Engineering an antibody Fv against a PepSY domain-containing protein

The target was a PepSY domain-containing protein from Phyllobacteriaceae: MRQMLIALAATAGFTAAAFAQPPRDARPLSEILATIEASGDVAYFDEVEWDSDGYWEIEYYRADGGKVKIDVDPVSGETRR

The starting Fv, numbered sequentially along each chain, was: VH: EVQLVESGGGLVQPGGSLRLSCAASGFTFGILVVHWVRQAPGKGLEWVASIVPQSGRKSYADSVKGRFTISADTSKNTAYLQMNSLRAEDTAVYYCARREEDLVDYWGQGTLVTVSS VL: DIQMTQSPSSLSASVGDRVTITCRASQSVLFFLAWYQQKPGKAPKLLIYSADDLESGVPSRFSGSRSGTDFTLTISSLQPEDFATYYCQQDFSLRWTFGQGTKVEIK

In silico complex, binder last:
């Protein structure tokens, strides 16, 4: 599967610094999700979305029904919150 | 309004058994997650076990694995810790902690377990 | 398991002092870090959850912050009722781990 996020025309105005897709040296999304699943407290992922500000926006539910929304740096795999 | 009450503590000889109970009332939802945490006299907090009743998932600290069994009876809104092959180092106040839906954990008052000859 | 290294083990302070306690996780716990206060003979009381969210009823002089795997509890102006032992705890995993505690004593 190609990794290109099709946010193509939306960034053409002047947001050239915006990131239409993850950088070439990004970690695979599957690795980022696996790190979260390794907590042992994921019921399911509700939303996984590339944000043009340069990060993954991930929403998931914990086993207790609590909803978690985090922003993840695609290169380092660290959360911004 | 929300209450967690531990019970079942007491004095027991090494090698003995006890069953602790954590009865809950006032929670909006049934049992979501229950944790047992213990604190030896003058020491810090040590996690012991957790259960997610809906999935049946259980986890144990290495110090108690094979000796302790966590369980829950959702119809009675009660969790249990069966403690077998007790040792002197298991002497502690045992707390149950239980999550409300907003990621806030409620704690009971604790029940003392003393393992001594 | 995830190790939580808490510092300092104890400190002495006066009423009105700013107090800072730190906690470092051995691996990422995202923002799933709680701070508890415990007084002798009592159950731990939740102060901060999710690294920087103040629990209902907790005075605003308490605050939490996060930088990567480093977490800080701050008491901006210590009050007489704040002399207690404080614990950090990660709940990223069902296998909870706690820091060893920080005892805050009156100078």

All structures and binding outcomes described here were predicted by computation, and none came from an experiment.

The first mutant combined heavy V33K with light S50E/L94N. Heavy V33 had rested against target D64, light S50 had formed a backbone hydrogen bond with target R81, and light L94 had lain against target D41. For this binder, the edits were predicted to hinder binding, and the starting design remained the template. The mutant could not be placed reliably on the target, so the cause was unclear.

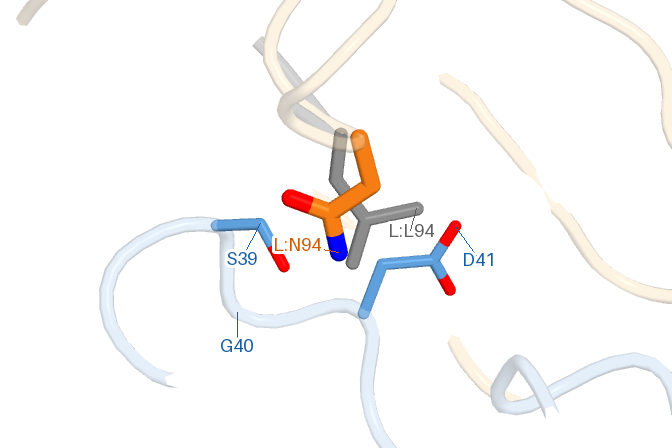
Light L94N near target S39, G40 and D41, with the old side chain in gray, the new one in orange and target residues in blue. In every panel, a dashed line is a polar contact in that particular model; the text goes by what most predictions agree on, which may be fewer bonds.

Heavy V52I/E101D was next paired with light D91R. Heavy V52 had contacted target A63, heavy E101 had grazed target G66, and light D91 had shared a backbone hydrogen bond with target R62. The predicted effect on binding was about neutral, and the template was kept. Heavy I52 still met A63, heavy D101 made a backbone hydrogen bond with target D64, and light R91 preserved the bond to R62. Backbone bonds need no particular side chain, which may explain why the charge reversal was tolerated.

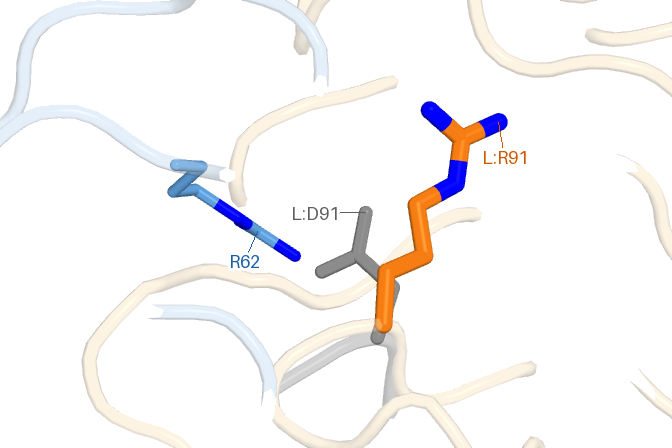
Light D91R beside target R62.

Another mutant carried heavy V33A/Q54R and light S93T. Heavy V33 had touched target D64, heavy Q54 had no lasting contact, and light S93 had brushed target S39. With these edits, the binder likely ranked below the template in predicted binding, and they were dropped. No dependable complex emerged. Alanine may have been too short to reach D64, but the other edits could equally have been responsible.

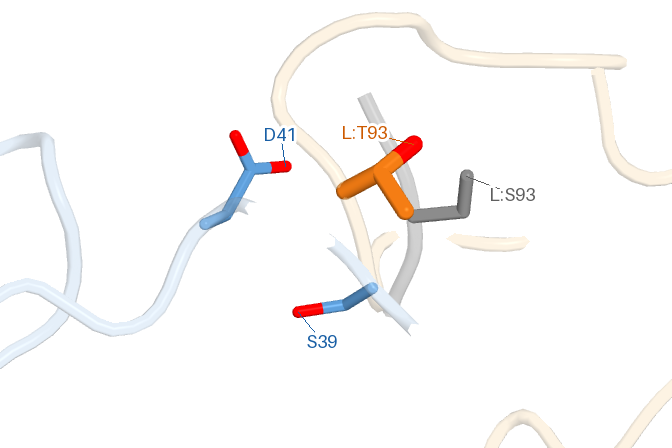
Light S93T near target S39 and D41.

Light F32W/D91K/S93T altered the F32 ring that had covered target R62 and V68, along with D91, bonded to R62, and S93, at the edge of target S39. The binder bearing these edits was predicted to engage the target far less tightly than the template, which was retained. Its position on the target was uncertain. Since arginine had been tolerated at light 91, positive charge alone seemed an insufficient explanation, and crowding by the larger tryptophan was plausible.

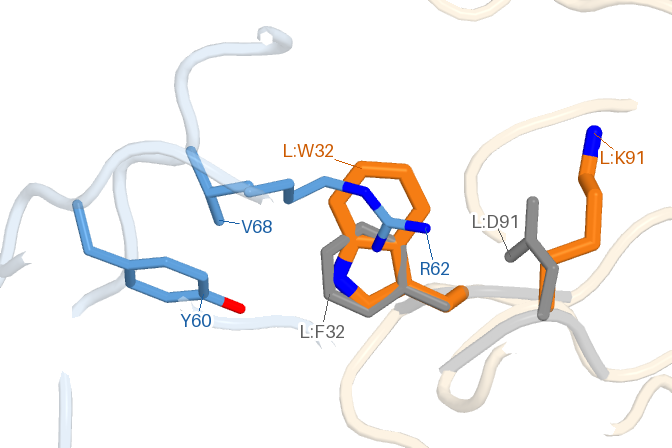
Light F32W/D91K with target Y60, R62 and V68.

Heavy I31G was then combined with light F32L. Heavy I31 had no consistent partner, while light F32 had lain over target R62 and V68. The predictions indicated that this variant may well bind more tightly, and it became the template. Heavy G31 grazed target D64, and light L32 only lightly touched target Y60, R62 and V68. Meanwhile, light L30 gained packing against target I70, and light F92 against target I36. The smaller residues may have let neighboring hydrophobic side chains settle closer, although neither edit was tested alone.

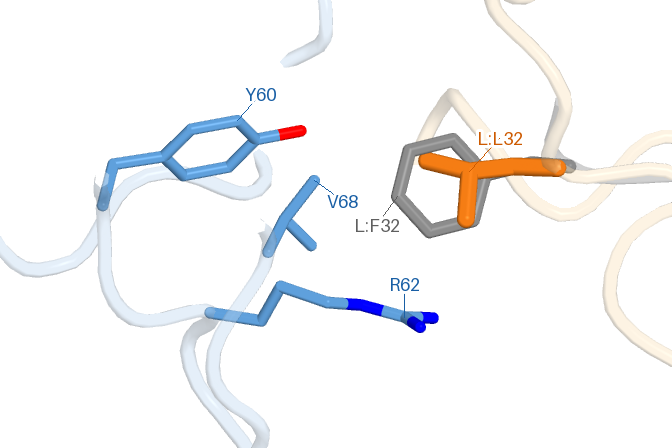
Light F32L with target Y60, R62 and V68.

Light F92N/L94Y changed the third light-chain loop. F92 had packed against target I36 and S39, while L94 had touched target D41 and joined S39 through a hydrogen bond between backbones. These edits pushed predicted binding sharply downward and were discarded. No reliable arrangement was found. Small, polar asparagine would be a poor substitute for a ring against the helix carrying I36, though the tyrosine might also have contributed.

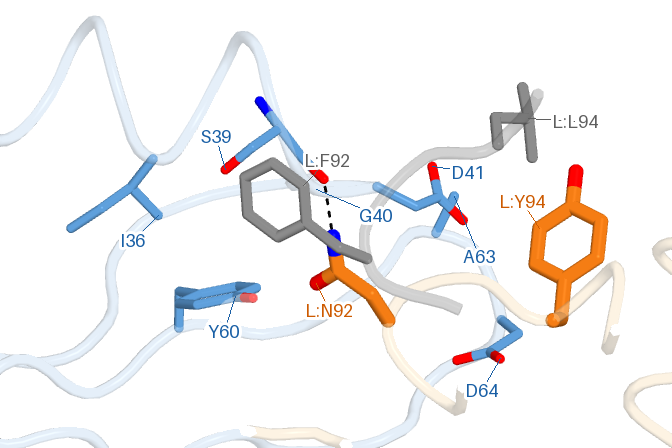
Light F92N/L94Y with target I36, S39, D41 and nearby residues.

Heavy D102T was tried with light L94F. Heavy D102 had made no steady contact, and light L94 had met target S39 and D41. For this binder, the pair was predicted to be roughly binding-neutral, leaving the template unchanged. Heavy T102 also lacked a partner, and light F94 kept the leucine's contacts. Packing was lost between heavy V52 and target A63, and between light S93 and target S39. Light 94 apparently had room for a ring, with no net gain in this combination.

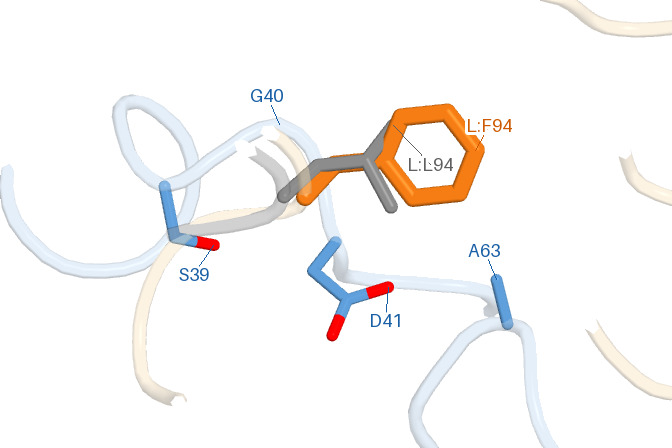
Light L94F near target S39, G40, D41 and A63.

In light L30H/D52Q/D91W, the replaced L30 had nestled against target Y60 and I70. D52 had formed a salt bridge with target R81, and D91 had held target R62 by both a salt bridge and a backbone hydrogen bond. The predicted effect on binding was strongly detrimental, and the template stood. The complex could not be modelled with confidence. Removing the acidic partners of these arginines while putting a more polar residue on a hydrophobic patch offered a possible explanation.

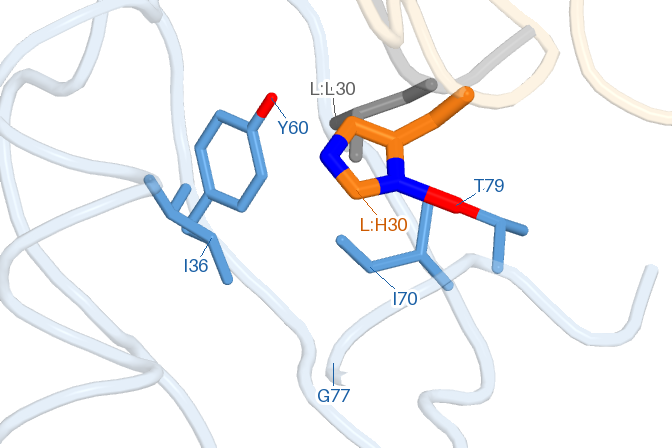
Light L30H near target I36, Y60, I70 and T79.

Heavy V33K/E100N/L103F replaced V33, which had contacted target A63 and D64, and two residues of the third heavy-chain loop that had no steady contacts. With these edits, the binder ranked above the template in predicted binding and replaced it. Heavy K33 formed salt bridges with target D41 and D64, despite lying near the positive target R62. Heavy N100 brushed D64, and heavy F103 brushed R62. Adding a lysine and removing a glutamate probably suited this acidic patch. However, V33K had also appeared in the weaker first mutant, so any benefit seemed to depend on context.

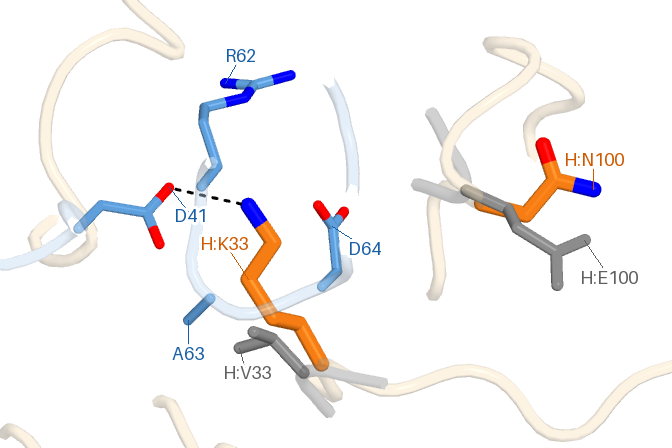
Heavy V33K/E100N with target D41, R62, A63 and D64.

Heavy R99V was joined with light F31L/S50T. Heavy R99 had only grazed target D64, light F31 had spanned target V68, I70 and R81, and light S50 had made a backbone hydrogen bond with R81. The binder bearing these edits was expected to engage the target less tightly, so the template was kept. Heavy V99 still grazed D64, but light L31 packed against target T79 and R81, leaving V68 and I70. Light T50 lost its contact, and light L30 no longer packed against T79. Leucine probably could not cover the hydrophobic strand surface as the ring had.

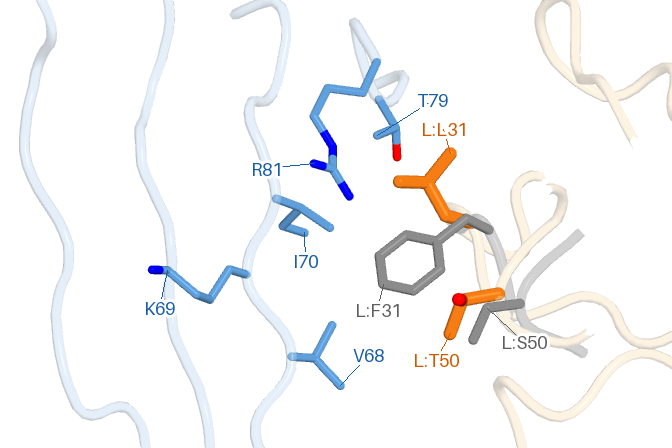
Light F31L/S50T with target V68, I70, T79 and R81.

Light L32F/D91T/F92Y restored the original ring at position 32, where leucine had lightly touched target Y60, R62 and V68. It also replaced D91, paired with R62, and F92, seated against target I36 and S39. In the predictions, this variant appeared to bind much less tightly than the template, and it was set aside. No trustworthy placement was obtained. The starting design had accommodated light F32, so the missing acid or the added hydroxyl near I36 may have compounded any cost of the reversion.

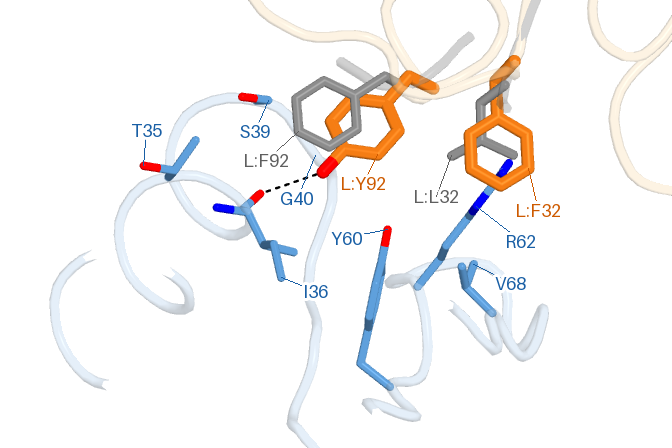
Light L32F/F92Y with target I36, S39, Y60, R62 and V68.

Heavy G30N was combined with light L94F. Heavy G30 had no regular contact, and the backbone of light L94 had bonded to that of target S39. The pair pushed predicted binding downward and was not adopted. Heavy N30 found no partner, while light F94 packed against target D41 and A63 but lacked the S39 bond. Heavy R57 gained contact with A63, and heavy K33 lost its salt bridge to target D64. The lost polar contacts may have mattered, as may the loss of glycine's flexibility.

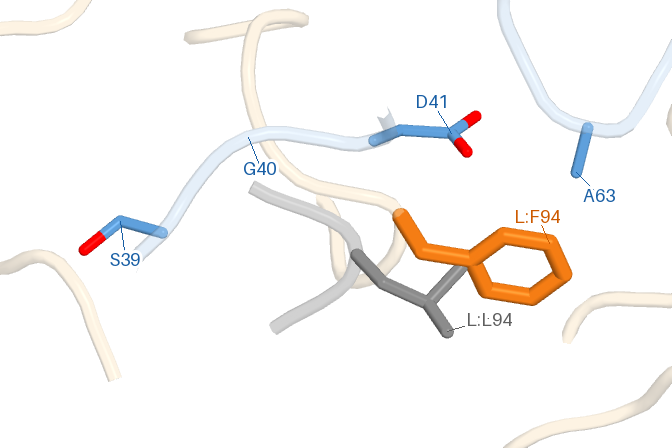
Light L94F beside target S39, G40, D41 and A63.

Light L30F/F92M/L94F exchanged one hydrophobic residue for another at each site. L30 had fitted against target Y60, I70 and T79, F92 against target I36 and S39, and L94 had bonded to the S39 backbone. For this binder, the edits were predicted to hinder binding severely, and the template stayed. The binding geometry was unresolved. Because light F94 had been accommodated before, a poor shape match at light 30 or 92 seemed the likelier cause.

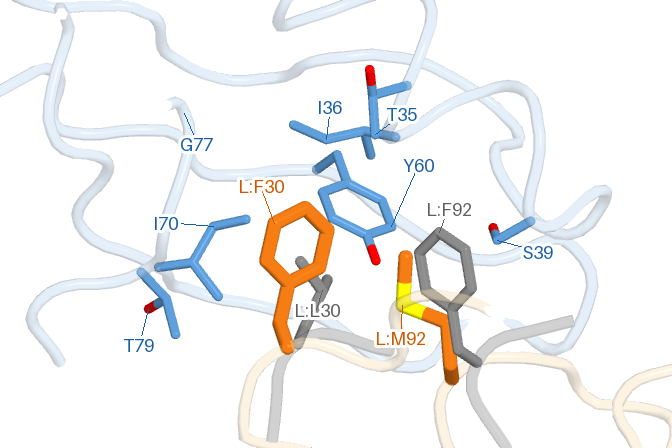
Light L30F/F92M with target I36, S39, Y60, I70 and T79.

Heavy V104T/D105F was paired with light L94F. Neither heavy residue had contacted the target consistently, while light L94 had made its backbone bond to target S39. The predicted effect on binding was favorable, and this mutant became the template. Light F94 both kept that bond and packed against target D41 and A63. Heavy K33 traded its salt bridge with target D64 for a backbone hydrogen bond, and heavy V52 gained contact with D64. Light S50 and D52 lost their links to target R81. Heavy T104 and F105 had no steady contacts, so any contribution was presumably indirect. Given the mixed history of L94F, the contacts did not fully explain the gain.

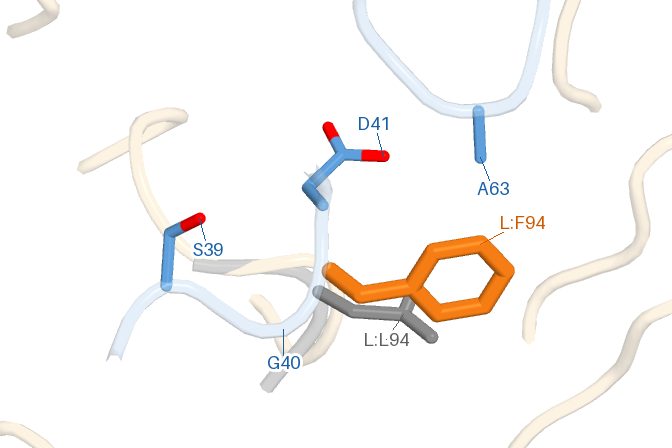
Light L94F with target S39, G40, D41 and A63.

Heavy R57Y was tried with light F31I/D53Y. Heavy R57 had hydrogen-bonded to the backbone of target G40, light F31 had covered target V68, I70 and R81, and light D53 had formed a salt bridge with R81. With these edits, the binder ranked far below the template in predicted binding, and they were rejected. No convincing complex was modelled. Losing the ring at light 31 again accompanied a decline, but removing the polar anchors could also have accounted for it.

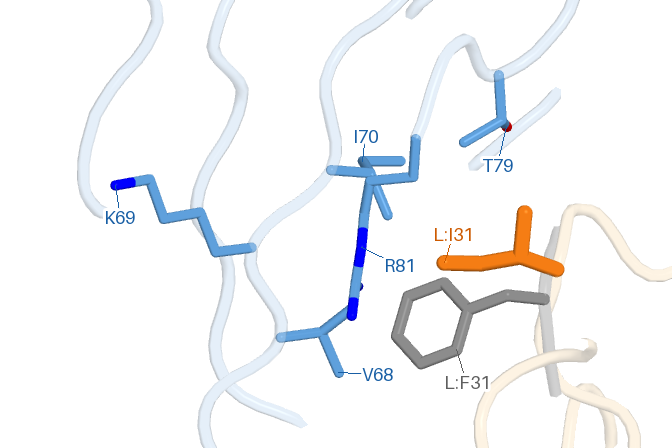
Light F31I near target V68, I70, T79 and R81.

The best design overall carried heavy I31G/V33K/E100N/L103F/V104T/D105F and light F32L/L94F. Its interface was modelled confidently, and it was predicted to bind far better than the starting design.

Its sequence was: VH: EVQLVESGGGLVQPGGSLRLSCAASGFTFGGLKVHWVRQAPGKGLEWVASIVPQSGRKSYADSVKGRFTISADTSKNTAYLQMNSLRAEDTAVYYCARRNEDFTFYWGQGTLVTVSS VL: DIQMTQSPSSLSASVGDRVTITCRASQSVLFLLAWYQQKPGKAPKLLIYSADDLESGVPSRFSGSRSGTDFTLTISSLQPEDFATYYCQQDFSFRWTFGQGTKVEIK

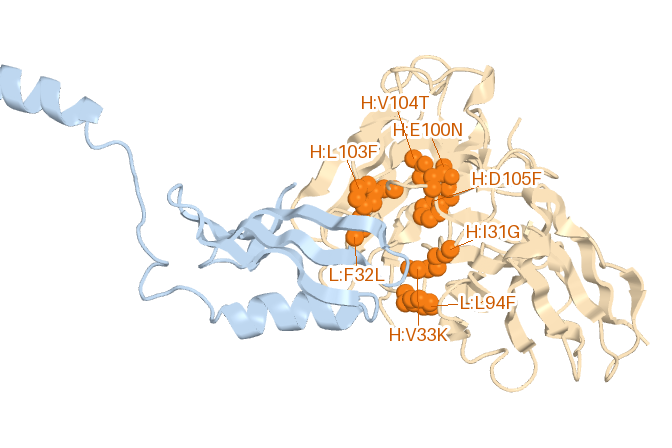
The final complex, with the target in pale blue, the binder in pale orange and side chains differing from the start as orange spheres.

Overall, the predictions favored well-fitted hydrophobic side chains flanked by complementary charges. On the light chain, L30 and F31 covered the target's strand surface at Y60, V68 and I70, while F92 met the helix at I36 and S39. A modest leucine suited light 32, and light 94 accepted leucine or phenylalanine, preferably with its backbone bond to target S39 intact. Acidic light D53 and D91 paired with target R81 and R62, although an arginine at light 91 was tolerated in one mutant. Basic heavy K33 and R99 answered target D41 and D64, with heavy V52 packed against target A63 and D64, and heavy F103 against target R62. Heavy R57 and light R66 supplied hydrogen bonds to target G40 and T79.

Although edits were only tested in groups, the predictions argued against replacing light L30, F31 or F92, even with other hydrophobic residues. They also disfavored placing a large ring at light 32 and removing several charged anchors at once.